The starting design was a 113-residue nanobody for which modelling found no settled way of sitting on its target, an LpdD-like chaperone-like domain-containing protein from Erysipelotrichales. All structures and binding outcomes described here were predicted, and none was measured.

The target sequence was: MNDTERRCYMRKIHVKRRMQYMGDDIVILLTGGVSHIGTHVTAIPYEKDGSWHVTLQTWNMISHRDDILAIPYARELALLTHHSVVCVCGVHLDDITREEIEYISAWCEKDRKHMREEYQNERAL

The starting nanobody was: QVQLQESGGGLVQPGGSLRLSCAASGTDYGLLYMGWYRQAPGKERELVASIIGDFPPKYAESVEGRFTISRDNVKNTLYLQMNSLKPEDTAMYYCRDPVIDSWGQGTQVTVSS

Residues were numbered sequentially along each chain, without an antibody numbering scheme. Each trial modified the best design so far, termed the template, and was compared with it.

In trial 1, G53->H was predicted to make the nanobody bind more tightly. A defined pose emerged, with the new CDR2 histidine lying against target R65 and hydrogen bonding to target D67. Glycine had no side chain to offer these charged residues, so the histidine plausibly supplied an anchor. This variant became the template.

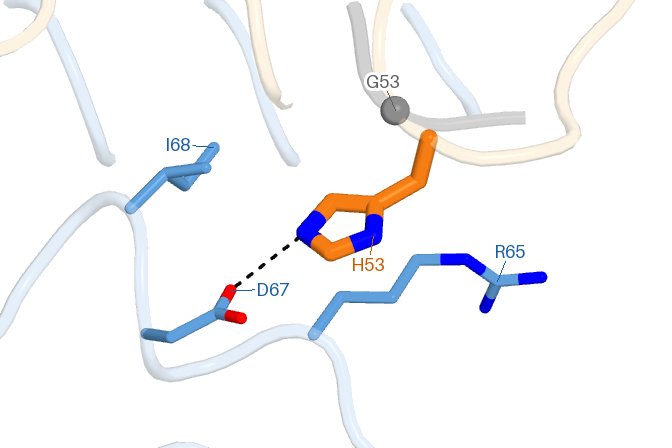
The G53->H substitution beside target R65, D67 and I68, with the old residue in gray, the new in orange and the target residues in blue. The close-ups each come from a single predicted structure, whose polar contacts are dashed; the text goes by what most predictions agree on, which may be fewer bonds.

In trial 2, D28->Y + V99->Y appeared to leave predicted affinity lower. In the template, D28 of CDR1 had touched target L56 and hydrogen bonded to its backbone, while V99 of CDR3 had rested on the helical target residues I68, I71 and P72. The variant had no reliable pose. Loss of the hydrogen bond or crowding of the nonpolar patch could have been responsible.

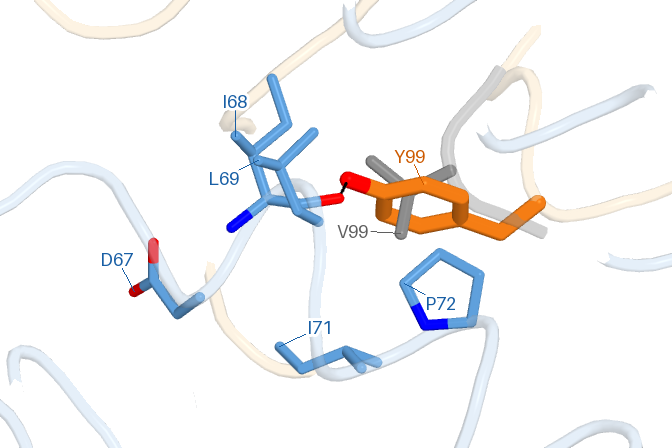
The V99->Y substitution near target I68, I71 and P72.

Predicted affinity for I52->W + F55->D, in trial 3, was severely compromised. Within CDR2, I52 had lain against target R98, I101 and E102, and F55 against target R65, I96, T97, R98 and I101. One substitution added considerable bulk and the other replaced an aromatic ring with a small charged group. Either might explain why the nanobody could no longer be placed with confidence.

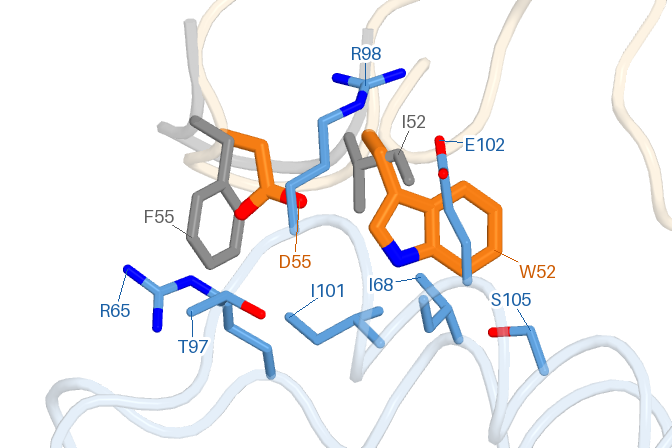
I52->W + F55->D laid onto the template's pose, near target R65, R98, I101 and E102.

The Y29->L + F55->Q pair of trial 4 greatly reduced modelled affinity. Y29 of CDR1 had covered target L56 and I71, and binder F55 had sat between target R65 and the stretch from I96 to I101. Without these rings no dependable pose remained, suggesting that at least one broad aromatic surface was needed.

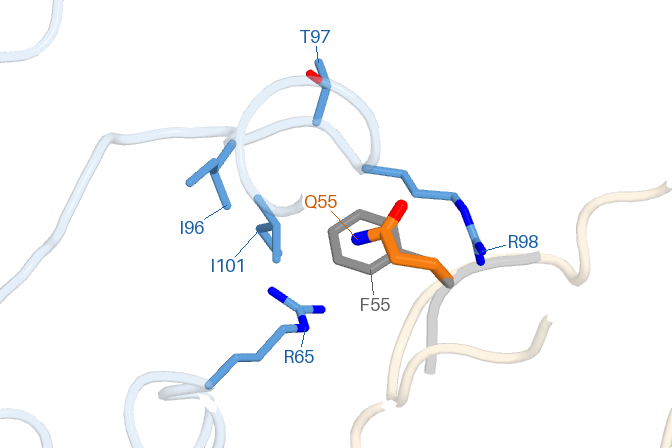
F55->Q superimposed on the template's pose, among target R65, I96, T97, R98 and I101.

With H53->D + K58->G, in trial 5, the nanobody was expected to bind more loosely. Binder H53 had engaged target R65 and D67, while K58 of CDR2 had leaned on target R98 and formed a salt bridge with E102. The pose became uncertain, perhaps because aspartate brought a like charge toward target D67, because glycine removed the salt bridge, or both.

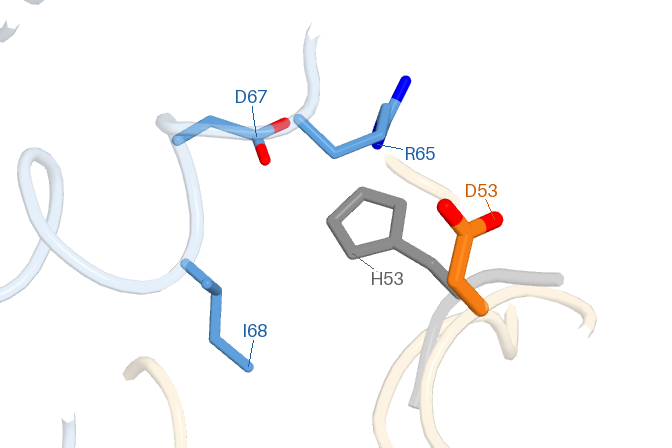
The H53->D substitution beside target R65, D67 and I68.

In trial 6, Y29->F + R96->H seemed to leave computed affinity about where it was. Binder F29 met target L56 and I71 just as tyrosine had, implying that the hydroxyl contributed little. At binder position 96, in CDR3, neither residue made steady contact with the target. The template was retained.

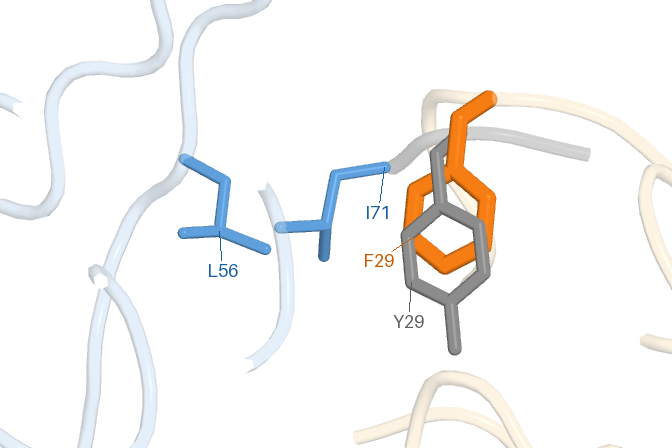
The Y29->F substitution beside target L56 and I71.

Predicted affinity for P57->A, in trial 7, was essentially unaltered. Both residues only grazed target R98, and CDR2 apparently did not depend on the rigidity of this proline. The substitution was not carried forward.

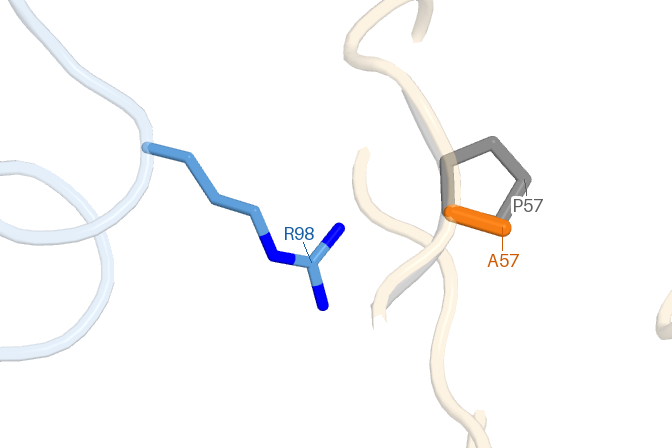
The P57->A substitution near target R98.

The P56->M substitution of trial 8 sharply lowered predicted affinity. This CDR2 proline had hydrogen bonded to target R98 through its backbone, whereas the methionine variant found no settled pose. Since methionine has the same backbone carbonyl, the proline ring probably served to hold the loop in a suitable shape, although the longer side chain may also have been hard to accommodate.

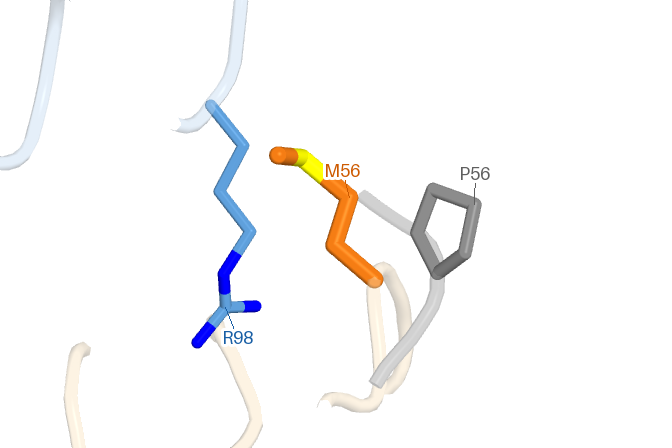
P56->M laid onto the template's pose, near target R98.

For I51->Q + K58->Y, in trial 9, the prediction was much looser binding. I51 of CDR2 had only brushed target R98, but binder K58 had lain against it and paired with target E102. No reliable pose survived. Tyrosine could not replace the lysine's charge, though a polar residue at position 51 might also have disturbed the loop.

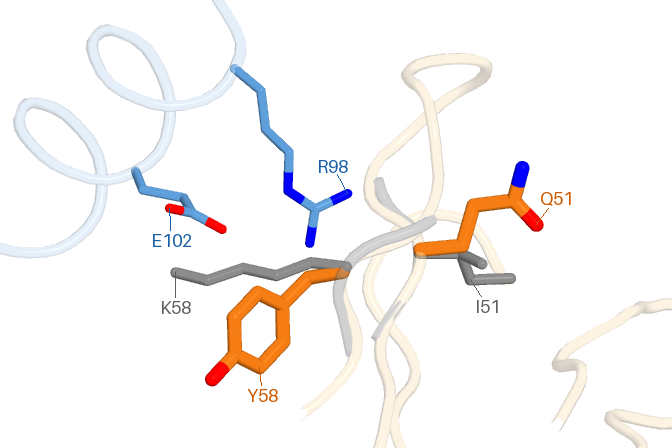
I51->Q + K58->Y superimposed on the template's pose, beside target R98 and E102.

In trial 10, Y33->W + F55->Y appeared to leave predicted affinity much higher. Y33 of CDR1 had scarcely reached target I68 and E102, whereas the larger tryptophan rested against both and extended to S105. Binder Y55 kept the ring contacts with target R65, T97, R98 and I101, and now met I96 through a hydrogen bond to its backbone. Both substitutions plausibly helped by extending an aromatic side chain, but their shares could not be separated. Both entered the template.

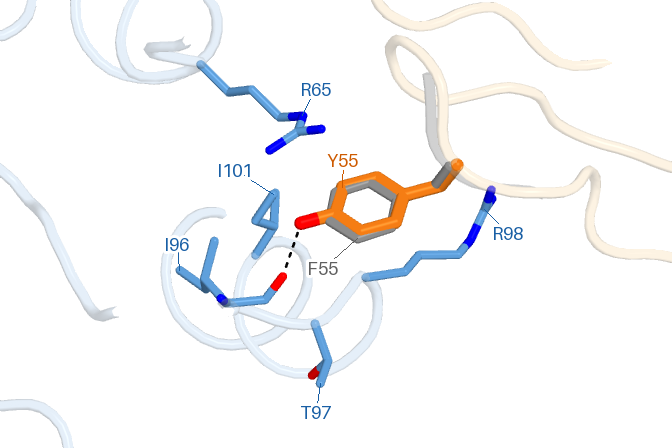
The F55->Y substitution among target R65, I96, T97, R98 and I101.

Modelled affinity for S50->T, in trial 11, was compromised. Threonine preserved the hydrogen bond from this CDR2 position to target R98, but the pose shifted and the salt bridge between binder K58 and target E102 was lost. The site may have had too little room for an additional methyl group.

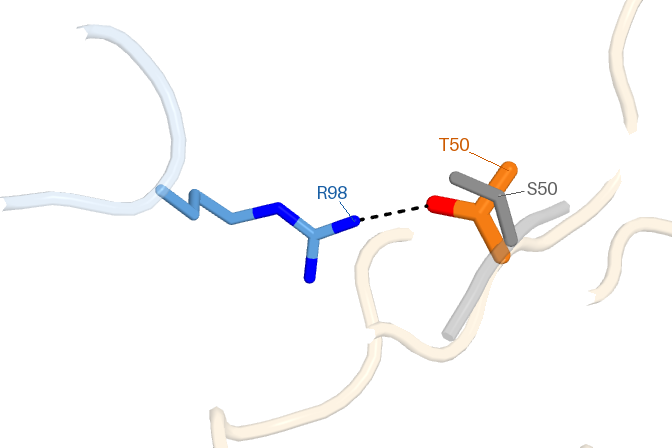
The S50->T substitution beside target R98.

The K58->D substitution of trial 12 severely weakened predicted binding. Lysine had contacted target R98 and paired with E102, while the aspartate variant could not be placed reliably. A short acidic side chain would forfeit the salt bridge and might repel the glutamate. This single substitution supported a role for the lysine that trials 5 and 9 had only suggested.

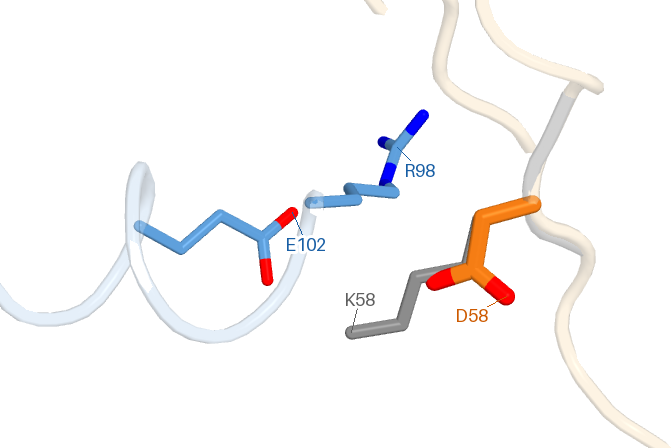
K58->D laid onto the template's pose, beside target R98 and E102.

With I51->F + P98->V, in trial 13, the nanobody was predicted to bind far more tightly. Binder F51, like isoleucine, only skimmed target R98, and neither residue at binder position 98, in CDR3, touched the target steadily. The gains lay elsewhere, as binder S50 added a backbone hydrogen bond to target R98 and binder I52 gained contact with target I101. The effect was presumably indirect, through loop conformation, and could not be assigned to either substitution. The pair was carried into the template.

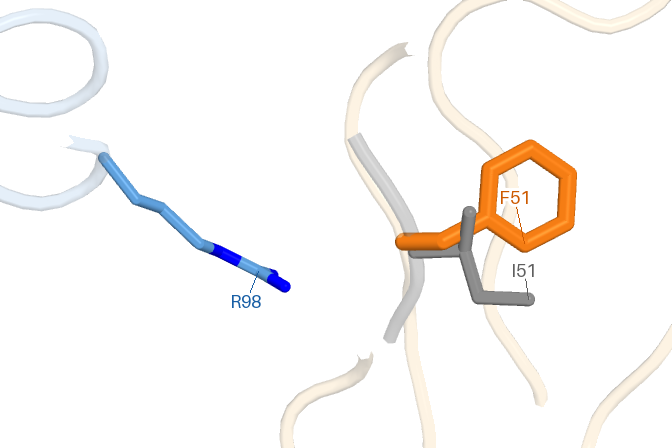
The I51->F substitution near target R98.

In trial 14, F51->R + V99->N seemed to leave computed affinity far lower. Binder N99 touched target I68 and hydrogen bonded to its backbone, but lacked the valine's contacts with I71 and P72, probably a poor exchange on a nonpolar surface. Binder R51 remained at the fringe of target R98, as phenylalanine had, although its charge may have carried a separate cost.

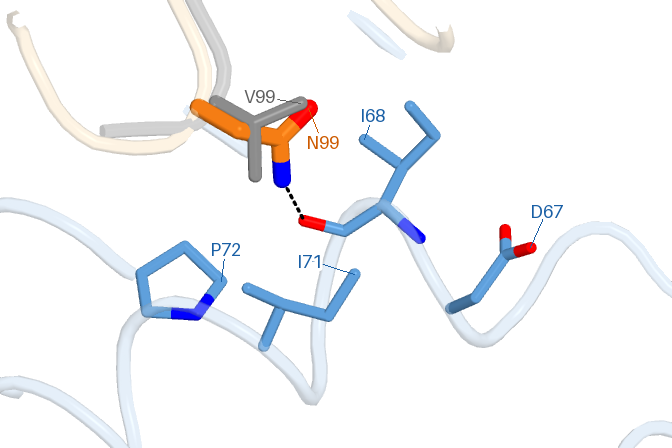
The V99->N substitution near target D67, I68, I71 and P72.

Predicted affinity for W33->Y + I100->E, in trial 15, was heavily compromised. Restoring tyrosine at binder position 33 kept the contact with target I68 but gave up E102 and S105. In CDR3, E100 lay against target R75 as isoleucine had and added a salt bridge, while binder D28 no longer rested on target L56. The new charge pair apparently could not offset the lost surface contact.

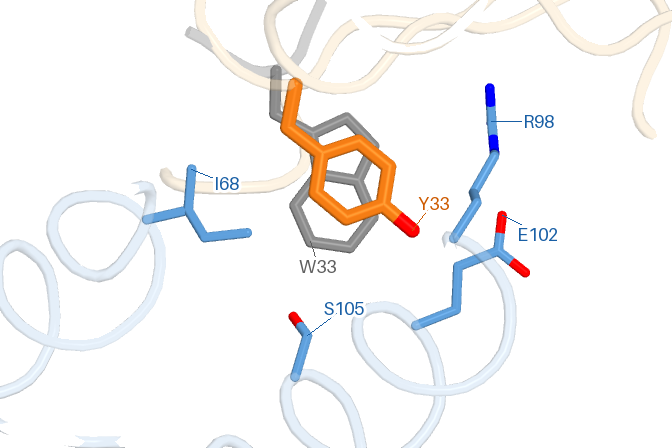
The W33->Y substitution among target I68, R98, E102 and S105.

The L32->F + V99->L pair of trial 16 greatly diminished expected affinity. In CDR1, L32 had contacted target D67 and I68, whereas phenylalanine contacted D67 and I71. Binder L99 kept the valine's partners, target I68, I71 and P72, and binder H53 newly reached I68. The contacts did not explain so large a loss, though the bigger side chains may have fitted the helix less well.

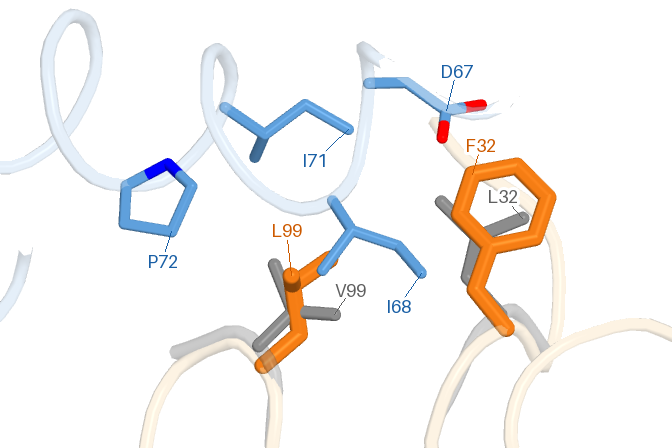
L32->F + V99->L beside target D67, I68, I71 and P72.

For F51->L + D54->R, in trial 17, much looser binding was predicted. D54 of CDR2 had formed a salt bridge with target R65, which the like-charged arginine hardly touched. Binder position 51 stayed marginal to target R98, but binder S50 lost its backbone hydrogen bond to that residue and binder I52 parted from target I101 and E102. Charge repulsion and a change in loop shape were both plausible causes.

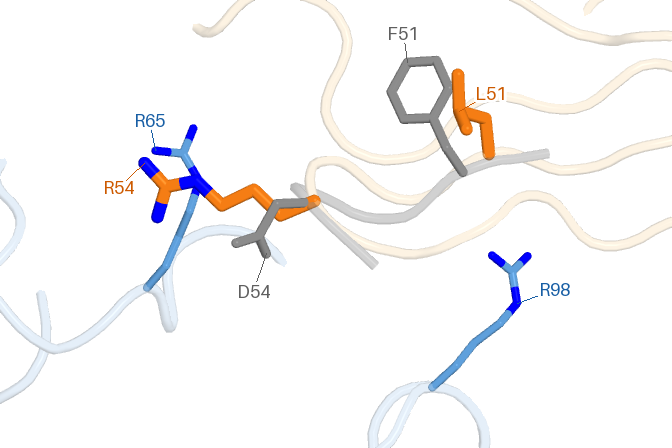
F51->L + D54->R near target R65 and R98.

In trial 18, S50->Q + Y55->S appeared to leave modelled affinity much lower. Binder Q50 exchanged the serine's hydrogen bonds to target R98 for one to E102. Binder S55 merely brushed target R98, losing the tyrosine's broad contacts and its bond to the backbone of target I96. Binder I52 also separated from target R98 and E102, consistent with a general loosening of CDR2.

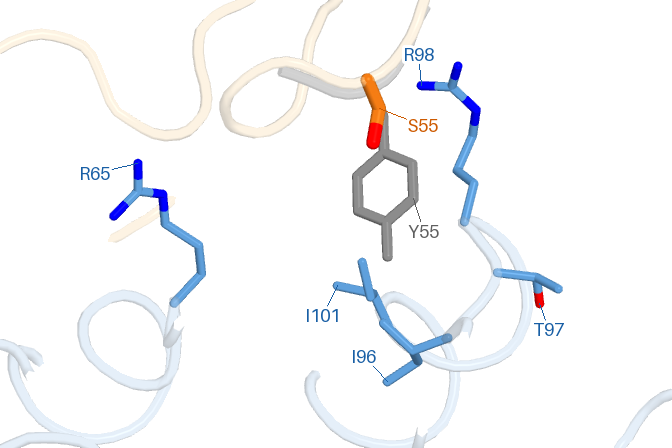
The Y55->S substitution among target R65, I96, T97, R98 and I101.

Predicted affinity for L32->S, in trial 19, was reduced. Serine formed a hydrogen bond with target D67 but surrendered the leucine's close fit against D67 and I68. Together with trial 16, this suggested that a medium-sized nonpolar side chain suited the position.

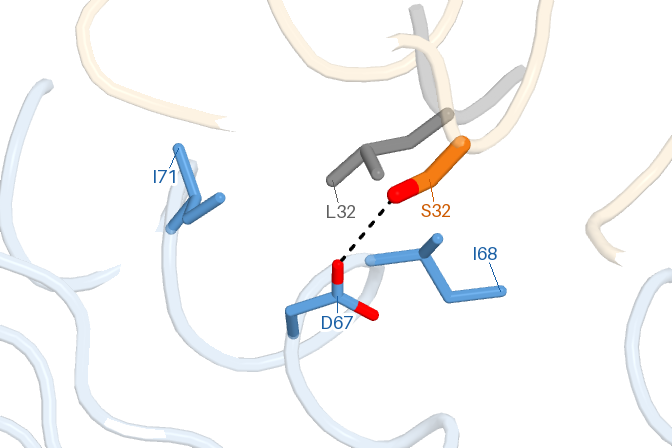
The L32->S substitution beside target D67, I68 and I71.

The best design overall was that of trial 13, which carried Y33->W + I51->F + G53->H + F55->Y + P98->V. It had a confidently modelled interface and was predicted to bind far better than the starting nanobody.

Its sequence was: QVQLQESGGGLVQPGGSLRLSCAASGTDYGLLWMGWYRQAPGKERELVASFIHDYPPKYAESVEGRFTISRDNVKNTLYLQMNSLKPEDTAMYYCRDVVIDSWGQGTQVTVSS

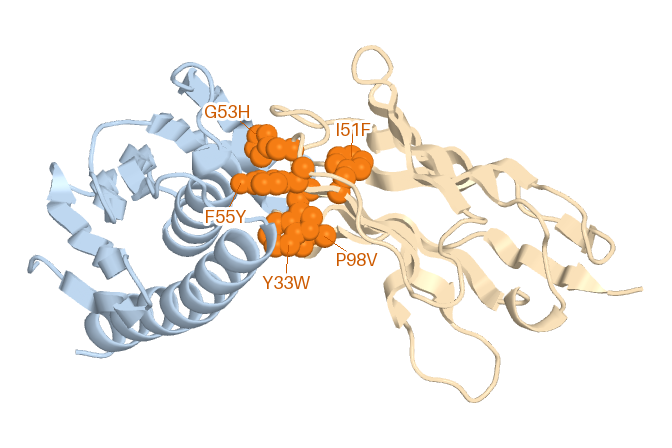
The whole final complex, with the target in pale blue, the binder in pale orange and the side chains that differ from the start as orange spheres.

Taken together, the predictions favored a binder whose CDR2 matched the charged target residues R65, D67, R98 and E102. On the binder, this meant histidine at 53 to hydrogen bond with target D67, an acid at 54 facing target R65 and lysine at 58 facing target E102. A small serine at 50, isoleucine at 52 and proline at 56 surrounded target R98. Large aromatic residues were favored at binder positions 33 and 55, with tryptophan spanning target I68, E102 and S105 and tyrosine reaching the backbone of target I96. Binder F51 and V98 were favored as a pair despite making little direct contact.

The nonpolar target surface of L56, I68, I71 and P72 was best served by an aromatic ring at binder position 29, leucine at 32 and a compact valine at 99. At its edges, binder D28 bonded to the backbone of target L56, binder I100 lay against target R75, and framework Q1 met the target's own H53. The predictions disfavored variants that reversed the charge at binder position 54 or 58, replaced the proline at 56, removed the ring at 55, or added bulk at 32, 50, 52 or 99, although several of these lessons rested on paired substitutions. Nor did they favor giving up close nonpolar contact in return for a new hydrogen bond or salt bridge.